Shaping a minibinder for segregation and condensation protein B

The target is segregation and condensation protein B from Acetobacteraceae, a subunit of the bacterial condensin machinery that organizes chromosomes. The site is a largely helical surface, with hydrophobic side chains flanked by charged ones, plus a proline-rich tail.

Target sequence: MNETQQPGLPPEDEIAAMIDVREFSLRLVEALIFARADPLSTRAIAEILGAQGGIPHDTADRDAYVTATLSALAARYAGRGVVLVEVAGGWQFRTAPDLAPRLTRVMPRPRRLARSTMETLAIIAYHQPCTRAEIEEIRGVSLSQQVLDTLLEAELIMPLGRKEVPGRPILWGTSSGFLRHFGLKDLGDLPRREELLVDVPDTAMPPDAPDEVPDPPAS

Starting minibinder, 94 residues: MRLTYITVDELYDLLESDDLQADRRSRLHVYTLGLFISQVKKAAAQIDGLQLAFTVDDDDNVTFYLLDEDGNPHLRQRISDPNIAEAMRRYQRR

The two are predicted to dock like this:
Amino acid sequence: MNETQQPGLPPEDEIAAMIDVREFSLRLVEALIFARADPLSTRAIAEILGAQGGIPHDTADRDAYVTATLSALAARYAGRGVVLVEVAGGWQFRTAPDLAPRLTRVMPRPRRLARSTMETLAIIAYHQPCTRAEIEEIRGVSLSQQVLDTLLEAELIMPLGRKEVPGRPILWGTSSGFLRHFGLKDLGDLPRREELLVDVPDTAMPPDAPDEVPDPPAS
Amino acid sequence: MRLTYITVDELYDLLESDDLQADRRSRLHVYTLGLFISQVKKAAAQIDGLQLAFTVDDDDNVTFYLLDEDGNPHLRQRISDPNIAEAMRRYQRR
Repeated sequence: MNETQQPGLPPEDEIAAMIDVREFSLRLVEALIFARADPLSTRAIAEILGAQGGIPHDTADRDAYVTATLSALAARYAGRGVVLVEVAGGWQFRTAPDLAPRLTRVMPRPRRLARSTMETLAIIAYHQPCTRAEIEEIRGVSLSQQVLDTLLEAELIMPLGRKEVPGRPILWGTSSGFLRHFGLKDLGDLPRREELLVDVPDTAMPPDAPDEVPDPPAS
Repeated sequence: MRLTYITVDELYDLLESDDLQADRRSRLHVYTLGLFISQVKKAAAQIDGLQLAFTVDDDDNVTFYLLDEDGNPHLRQRISDPNIAEAMRRYQRR
């Protein structure tokens, strides 16, 4: 898979040629990212490296040093069973994509969302920011608070403020946990949607319809 | 390429398989289909006689259609995914 070889940083040869990264810096960033359950932002890494003596005092460009450290660390994990990736605006170790199918056979099964919860999450992901009423309008059924609570507890959605209409309802959107759950760098990595004809029940034909349609089965 | 009818419940049963849920790319495509399925259910609640169907080609493209009794599509969604395509092919072989 071509995407499995992306280091998530600028080309490392360019950075490594300019900056000599100390082994202590590499070890500190490695341990820091490993110890955290959530992806850790480059800014947070820079603050911790600075506070813990992980950036040499004579460093002219501290941001470039941190970037070089992350690039060098990612290169050390290239081709291993664990890789360093940028996910949800932060850095995290993940199982190498080519090994994930093998581990599926021996690992505990991941918990799946209930069907209504999955549908609601998909609506939020593609239509955000949206209110409860807007979600209900798109689905055509009422939305239980339990569904929103489940998504909040799973860290898949977050409030994005309130819509300035009477009642000032909460606007919902996906969180950084949503990006982590699907291994996305940002929302631009969502699959493209084809046009839906839900609100236009006329006979307009979408592209790629079959030339011949068999009779439906007896119900 | 064969047009095959399937119910919403049967489609969800296929999409809930552990293989699809464990693979992040396939799981993402399943969530995209969750939006499509919600719209299928909404349309079917408003219009009698709509039937869900799909085709799968040799390039692992699966196209879902919501068809009326005359064969006109009201909704369509295409997904390119080898794991979903294989699940749909297995359904066709039943």

The binder's third helix lies against target Met118, Tyr126 and Phe182, its first helix faces target Arg115, and its strands and loops meet the tail. Each mutant alters the working design, meaning the best binder so far. All structures and binding effects here come from computation rather than experiment.

What does L28Y+Y31Q+H74Y do? In helix 3, binder Leu28 rests on target Phe182, Leu184 and Pro191, and binder Tyr31 on target Leu113, Met118, Leu121 and Phe182. Binder His74, in strand 3, grazes target Leu197.

Prediction: The complex is strongly destabilized. The new tyrosine adds target Leu190, position 74 loses contact, and the glutamine hydrogen-bonds to the target's Met118 backbone but covers less hydrophobic surface. Lost packing or crowding at 28 could be responsible.

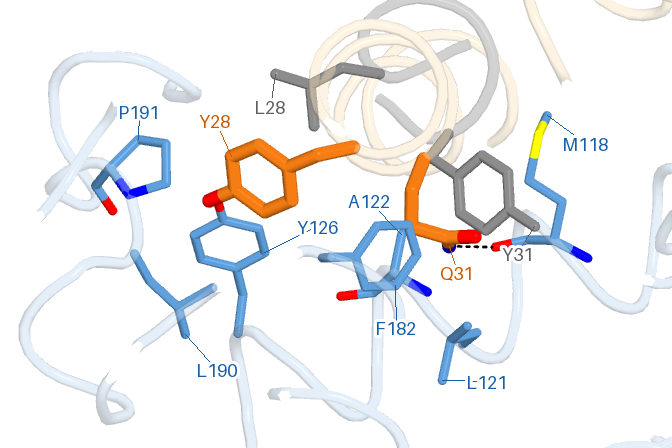
L28Y+Y31Q near target Met118, Phe182 and Pro191, with old side chains gray, new ones orange and target residues blue. Throughout, dashed lines are the polar contacts of just the one model drawn; the text goes by what most predictions agree on, which may be fewer bonds.

How does Y12D+I37K fare? Binder Tyr12, in helix 1, lies against target Arg115 and Met118 and hydrogen-bonds to target Glu119, which binder Ile37 only brushes.

Prediction: Computed binding is greatly reduced, and no reliable bound arrangement emerges. Replacing an aromatic ring with a negative charge beside a glutamate is a plausible cause, though the lysine may contribute.

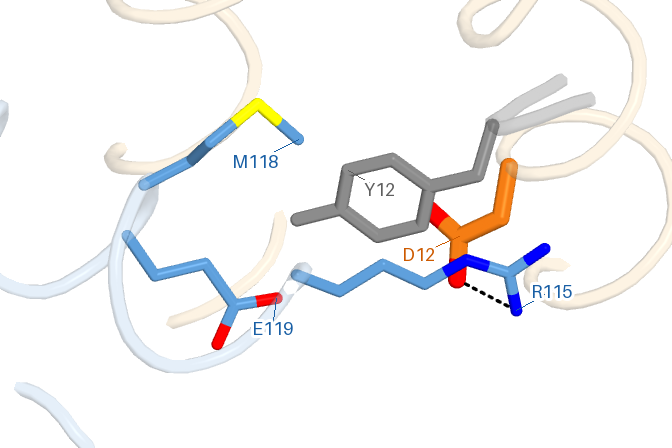
Y12D with target Arg115, Met118 and Glu119.

What about R27K+P73V+L75P? Binder Arg27, in helix 3, bonds to the backbone of target His181 and touches Phe182. The binder's loop residue Pro73 and strand residue Leu75 touch target Pro206 and Leu196, respectively.

Prediction: This mutant is predicted to stabilize the complex greatly and becomes the working design. The lysine hydrogen-bonds to target His181 and packs against it and Phe182, while the valine and proline make no lasting contact. These contacts do not explain so large a gain.

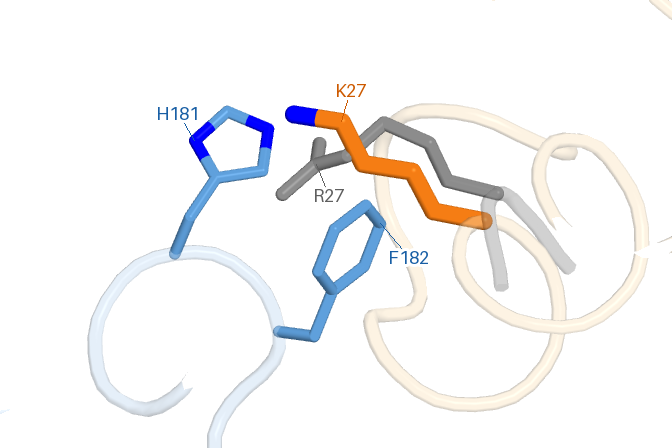
R27K with target His181 and Phe182.

What follows from L35P+K42L, both in helix 3? Binder Leu35 sits against target Tyr126, and binder Lys42 bonds to the backbone of target Glu137 and touches Gly140.

Prediction: The complex is severely destabilized, leaving no dependable structure to inspect. Proline tends to break helices and a leucine side chain cannot hydrogen-bond, so either could be at fault.

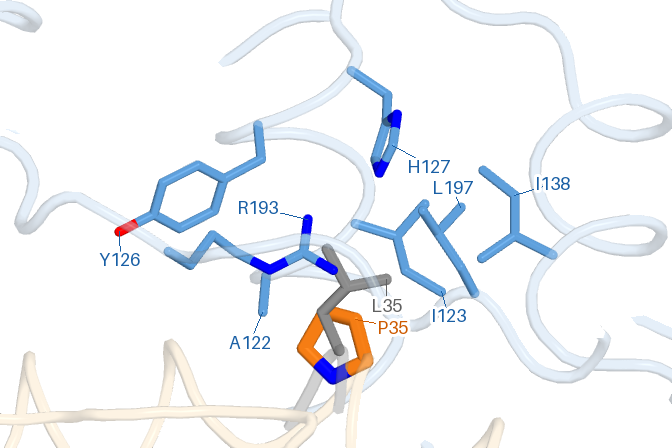
L35P with target Ala122, Ile123 and Tyr126.

Does Y31N+Q77V change anything? Binder Tyr31 occupies the hydrophobic patch around target Met118 and Phe182, and binder Gln77, in strand 3, touches target Leu196.

Prediction: Modelled binding is essentially unchanged, and the working design stays. The asparagine touches target Ala122 and Phe182, the valine keeps target Leu196, and binder Thr32 gains a hydrogen bond to target Tyr126. Tyrosine may be an imperfect fit at 31, or the other changes may offset its loss.

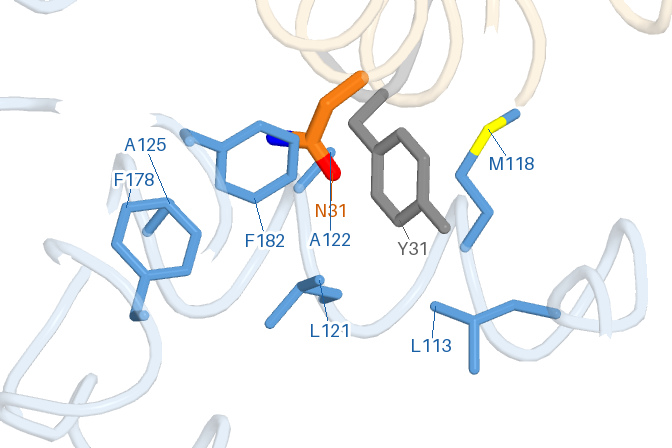
Y31N with target Met118, Ala122 and Phe182.

What happens with L35I+Q39T+R76L? Binder Leu35 contacts target Tyr126, binder Gln39 bonds to the backbone of target Ile138, and binder Arg76, in strand 3, lies on target Val198.

Prediction: Expected binding is sharply reduced. The isoleucine reaches target Ala122, Ile123 and Tyr126, but the other new residues hardly meet the target. The lost backbone bond may matter, as may putting beta-branched residues in a helix.

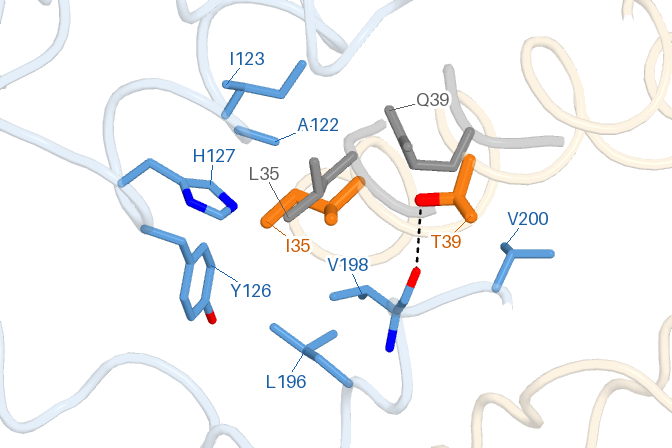
L35I+Q39T with target Ile123, Tyr126 and Val198.

And A22T+R24S+R76Y? Binder Ala22, in helix 2, touches target Thr104. Binder Arg24 lies against target Phe182 and the like-charged Arg94, and binder Arg76 against target Val198.

Prediction: The mutant destabilizes the modelled complex. The threonine retains target Thr104, the tyrosine shifts to target Leu197, and the serine scarcely reaches target Phe182. Lost packing may outweigh the relief of charge repulsion.

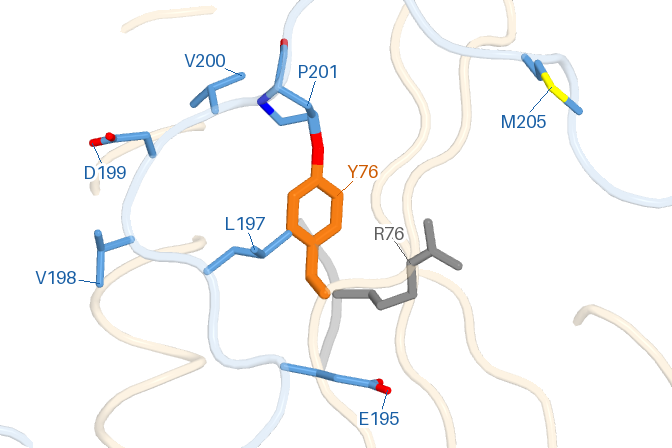
R76Y with target Leu197, Val198 and Asp199.

Where does R25D+V73M lead? Binder Arg25, in helix 3, skims target Asp189, and binder Val73 has no regular partner.

Prediction: Computed binding stays about level, so neither mutation is kept. The aspartate makes no stable contact, the methionine meets target Met205 and Pro206, and binder Asp19 gains a salt bridge to target Arg105. Such peripheral contacts seem to add little overall.

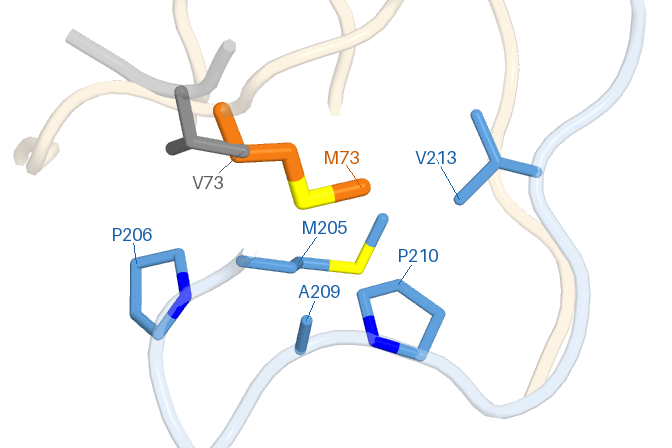
V73M with target Met205 and Pro206.

How does K27R+Y31F compare? Binder Lys27 contacts target His181 and Phe182, while binder Tyr31 touches target Leu113, Met118, Leu121 and Phe182.

Prediction: Predicted binding is improved, and both mutations enter the working design. The arginine bonds to the target's His181 backbone again. The phenylalanine gives up target Leu113 but adds Ala122, Ala125 and Phe178. Without a hydroxyl, the ring probably settles deeper into this nonpolar pocket, though the arginine's share cannot be separated.

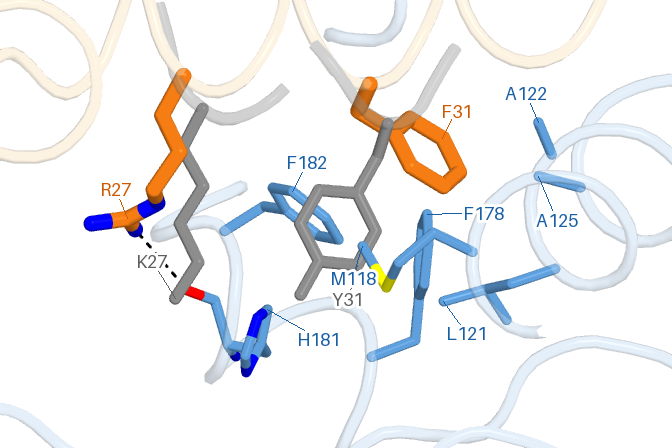
K27R+Y31F with target Ala125, Phe178, His181 and Phe182.

What comes of K41R+T55I? Binder Lys41, in helix 3, packs against target Glu119 and forms a salt bridge with it. Binder Thr55, in strand 1, touches target Pro210.

Prediction: The pair is predicted to destabilize the complex. The arginine keeps the bridge without the packing, the isoleucine loses contact, and binder Tyr5 loses its bond to the target's Pro214 backbone. A looser hold on the tail may contribute.

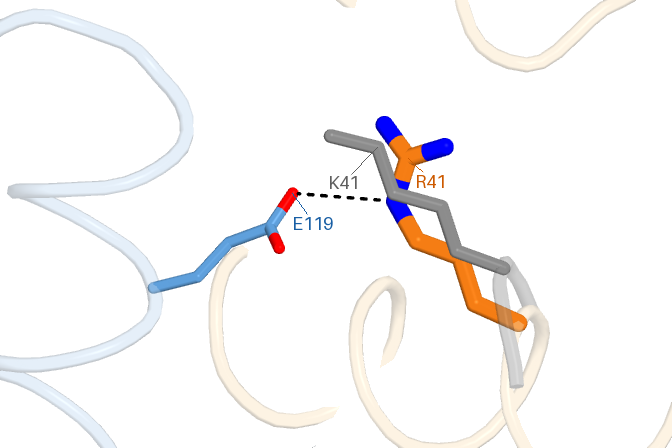
K41R with target Glu119.

What is the effect of F31Y+I37L+Q77M? Binder Phe31 sits in the pocket, binder Ile37 brushes target Glu119, and binder Gln77 touches target Leu196.

Prediction: Modelled binding is much reduced. Contacts at 37 and 77 stay the same, but the tyrosine trades target Ala122, Ala125 and Phe178 for Leu113. That suggests a cost to burying the hydroxyl, without isolating it.

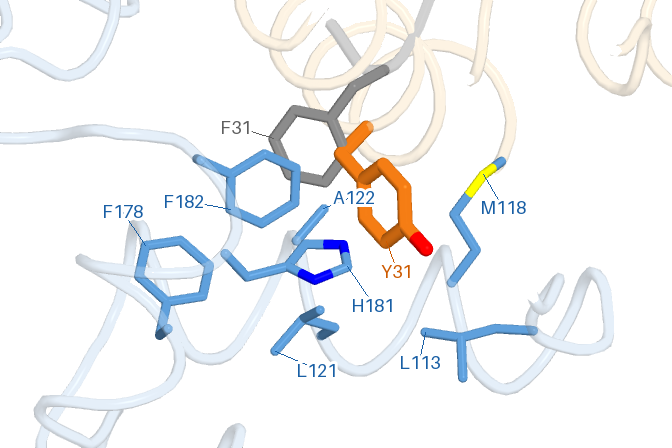
F31Y with target Leu113, Ala122 and Phe178.

How about L35H+I37R? Binder Leu35 nestles among target Ile123, Tyr126 and Arg193, while binder Ile37 has only slight contact with target Glu119.

Prediction: A large destabilization is expected. The histidine bonds to target His127 and the arginine pairs with target Glu119, but position 35 leaves target Tyr126 and Arg193, and binder Asp9 loses its bridge to target Arg115. The new polar contacts apparently cannot repay those losses.

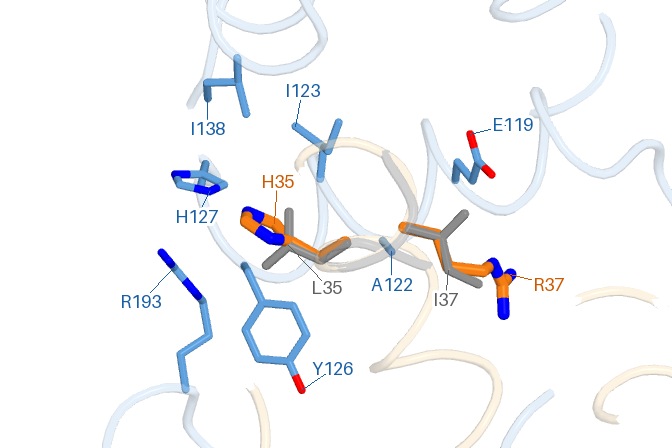
L35H+I37R with target Glu119, Tyr126 and His127.

What does D13E+K42S+R78F bring? Binder Asp13, in helix 1, pairs with target Arg115. Binder Lys42 bonds to the target's Glu137 backbone and lies along Arg139 and Gly140. Binder Arg78, in strand 3, shares a backbone hydrogen bond with target Leu196.

Prediction: Computed binding falls steeply. Each new residue makes only glancing contact, and binder Gln39 loses its bond to target Ile138. Side-chain length may matter here: serine is probably too short, and glutamate loses the bridge despite keeping the charge.

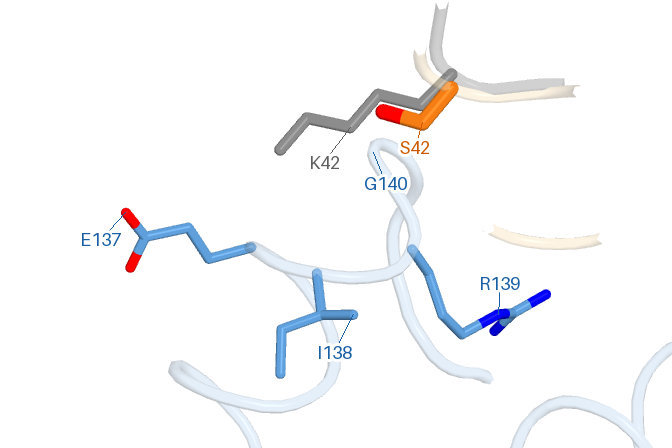
K42S with target Glu137, Ile138, Arg139 and Gly140.

What if the mutant is E16H+A22L? Binder Glu16, in helix 1, contacts target Arg112 and forms a salt bridge with Arg115. Binder Ala22 rests on target Pro101 and Thr104.

Prediction: The modelled complex is heavily destabilized. The histidine merely grazes target Arg112, and the leucine finds no partner. Binder Asp13 also loses its bridge, and binder Tyr12 its hydrogen bond. Removing the charge, or adding bulk at 22, may dislodge helix 1.

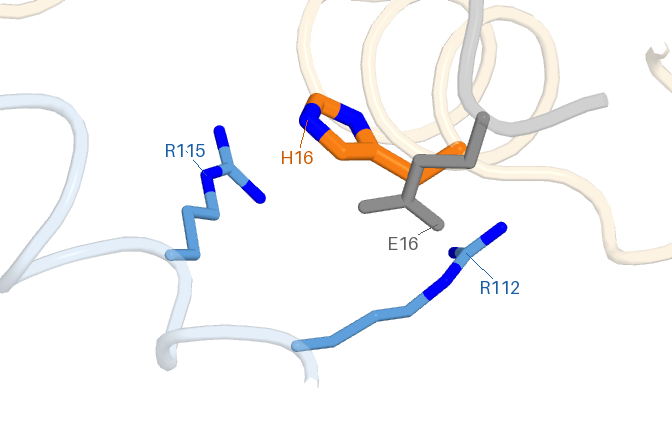
E16H with target Arg112 and Arg115.

How does H29S+F31W+Q77M behave? Binder His29, in helix 3, skims target Pro191, binder Phe31 occupies the pocket, and binder Gln77 touches target Leu196.

Prediction: Expected binding is greatly reduced. The serine loses contact and the methionine keeps it, while the tryptophan retains the pocket and adds target Tyr126 and Leu190. The larger ring may strain the fit, but Q77M accompanies both this mutation and F31Y and cannot be ruled out.

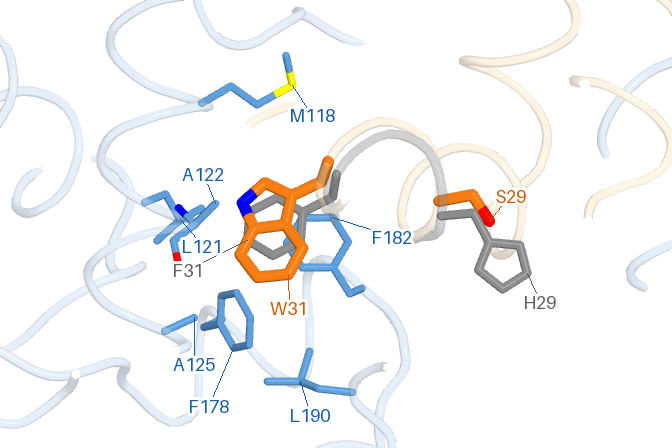
H29S+F31W with target Met118, Phe178, Phe182 and Leu190.

Does Y65L+R76L shift the balance? Binder Tyr65, in strand 2, bonds to the target's Asp208 backbone. Binder Arg76 bonds to the target's Asp199 backbone and touches Val198.

Prediction: Predicted binding is about the same, and the working design stands. Binder Leu65 hardly engages, while binder Leu76 makes a backbone bond with target Val198 and packs against it, Val200 and Pro206. The tail seems able to exchange one set of contacts for another.

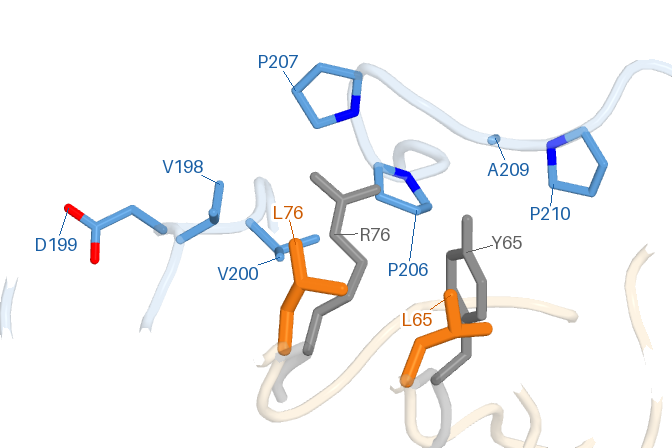
Y65L+R76L with target Val198, Val200 and Pro206.

What results from T32L+G34H, both in helix 3? Binder Thr32 touches target Tyr126 and Pro191, and binder Gly34 scarcely reaches target Glu119 and Ala122.

Prediction: The mutant is predicted to stabilize the complex and is carried forward. The leucine adds target Arg193, the histidine lies against target Met118 and Glu119, and binder Phe31 gains target Tyr126 and Leu190. Fuller packing and a steadier helix are likely reasons, with neither mutation tested alone.

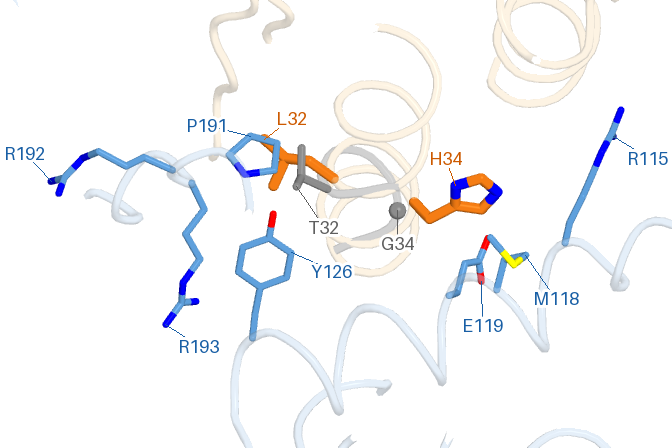
T32L+G34H with target Met118, Glu119, Tyr126 and Arg193.

The best design of the series carries Y31F+T32L+G34H+P73V+L75P, and its predicted binding is greatly improved over the start.

Final sequence: MRLTYITVDELYDLLESDDLQADRRSRLHVFLLHLFISQVKKAAAQIDGLQLAFTVDDDDNVTFYLLDEDGNVHPRQRISDPNIAEAMRRYQRR

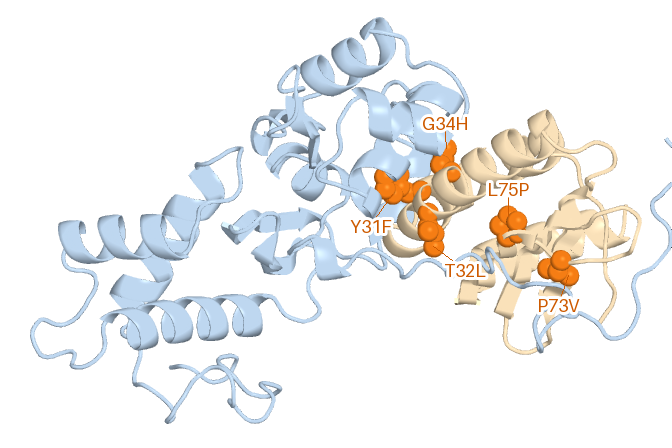
The final complex, with the target pale blue, the binder pale orange and side chains that differ from the start as orange spheres.

For this target, the predictions favor a hydrophobic face on binder helix 3: phenylalanine at 31 in the pocket lined by target Ala125, Phe178 and Phe182, leucines at 28, 32 and 35, and histidine rather than glycine at 34. Around that core, they favor binder Asp9, Asp13 and Glu16 facing target Arg115, binder Tyr12 and Lys41 meeting target Glu119, and the binder's long, polar Gln39 and Lys42 reaching the target backbone. Binder Val73 and Pro75 accompany a large predicted gain whose cause is unclear, and some tail contacts appear interchangeable.

The predictions disfavor mutants with proline or beta-branching at 35, tyrosine or tryptophan in place of phenylalanine at 31, short side chains at 39 and 42, or disruption of the helix 1 contacts. Because the mutations come in groups, each single-position preference remains an inference.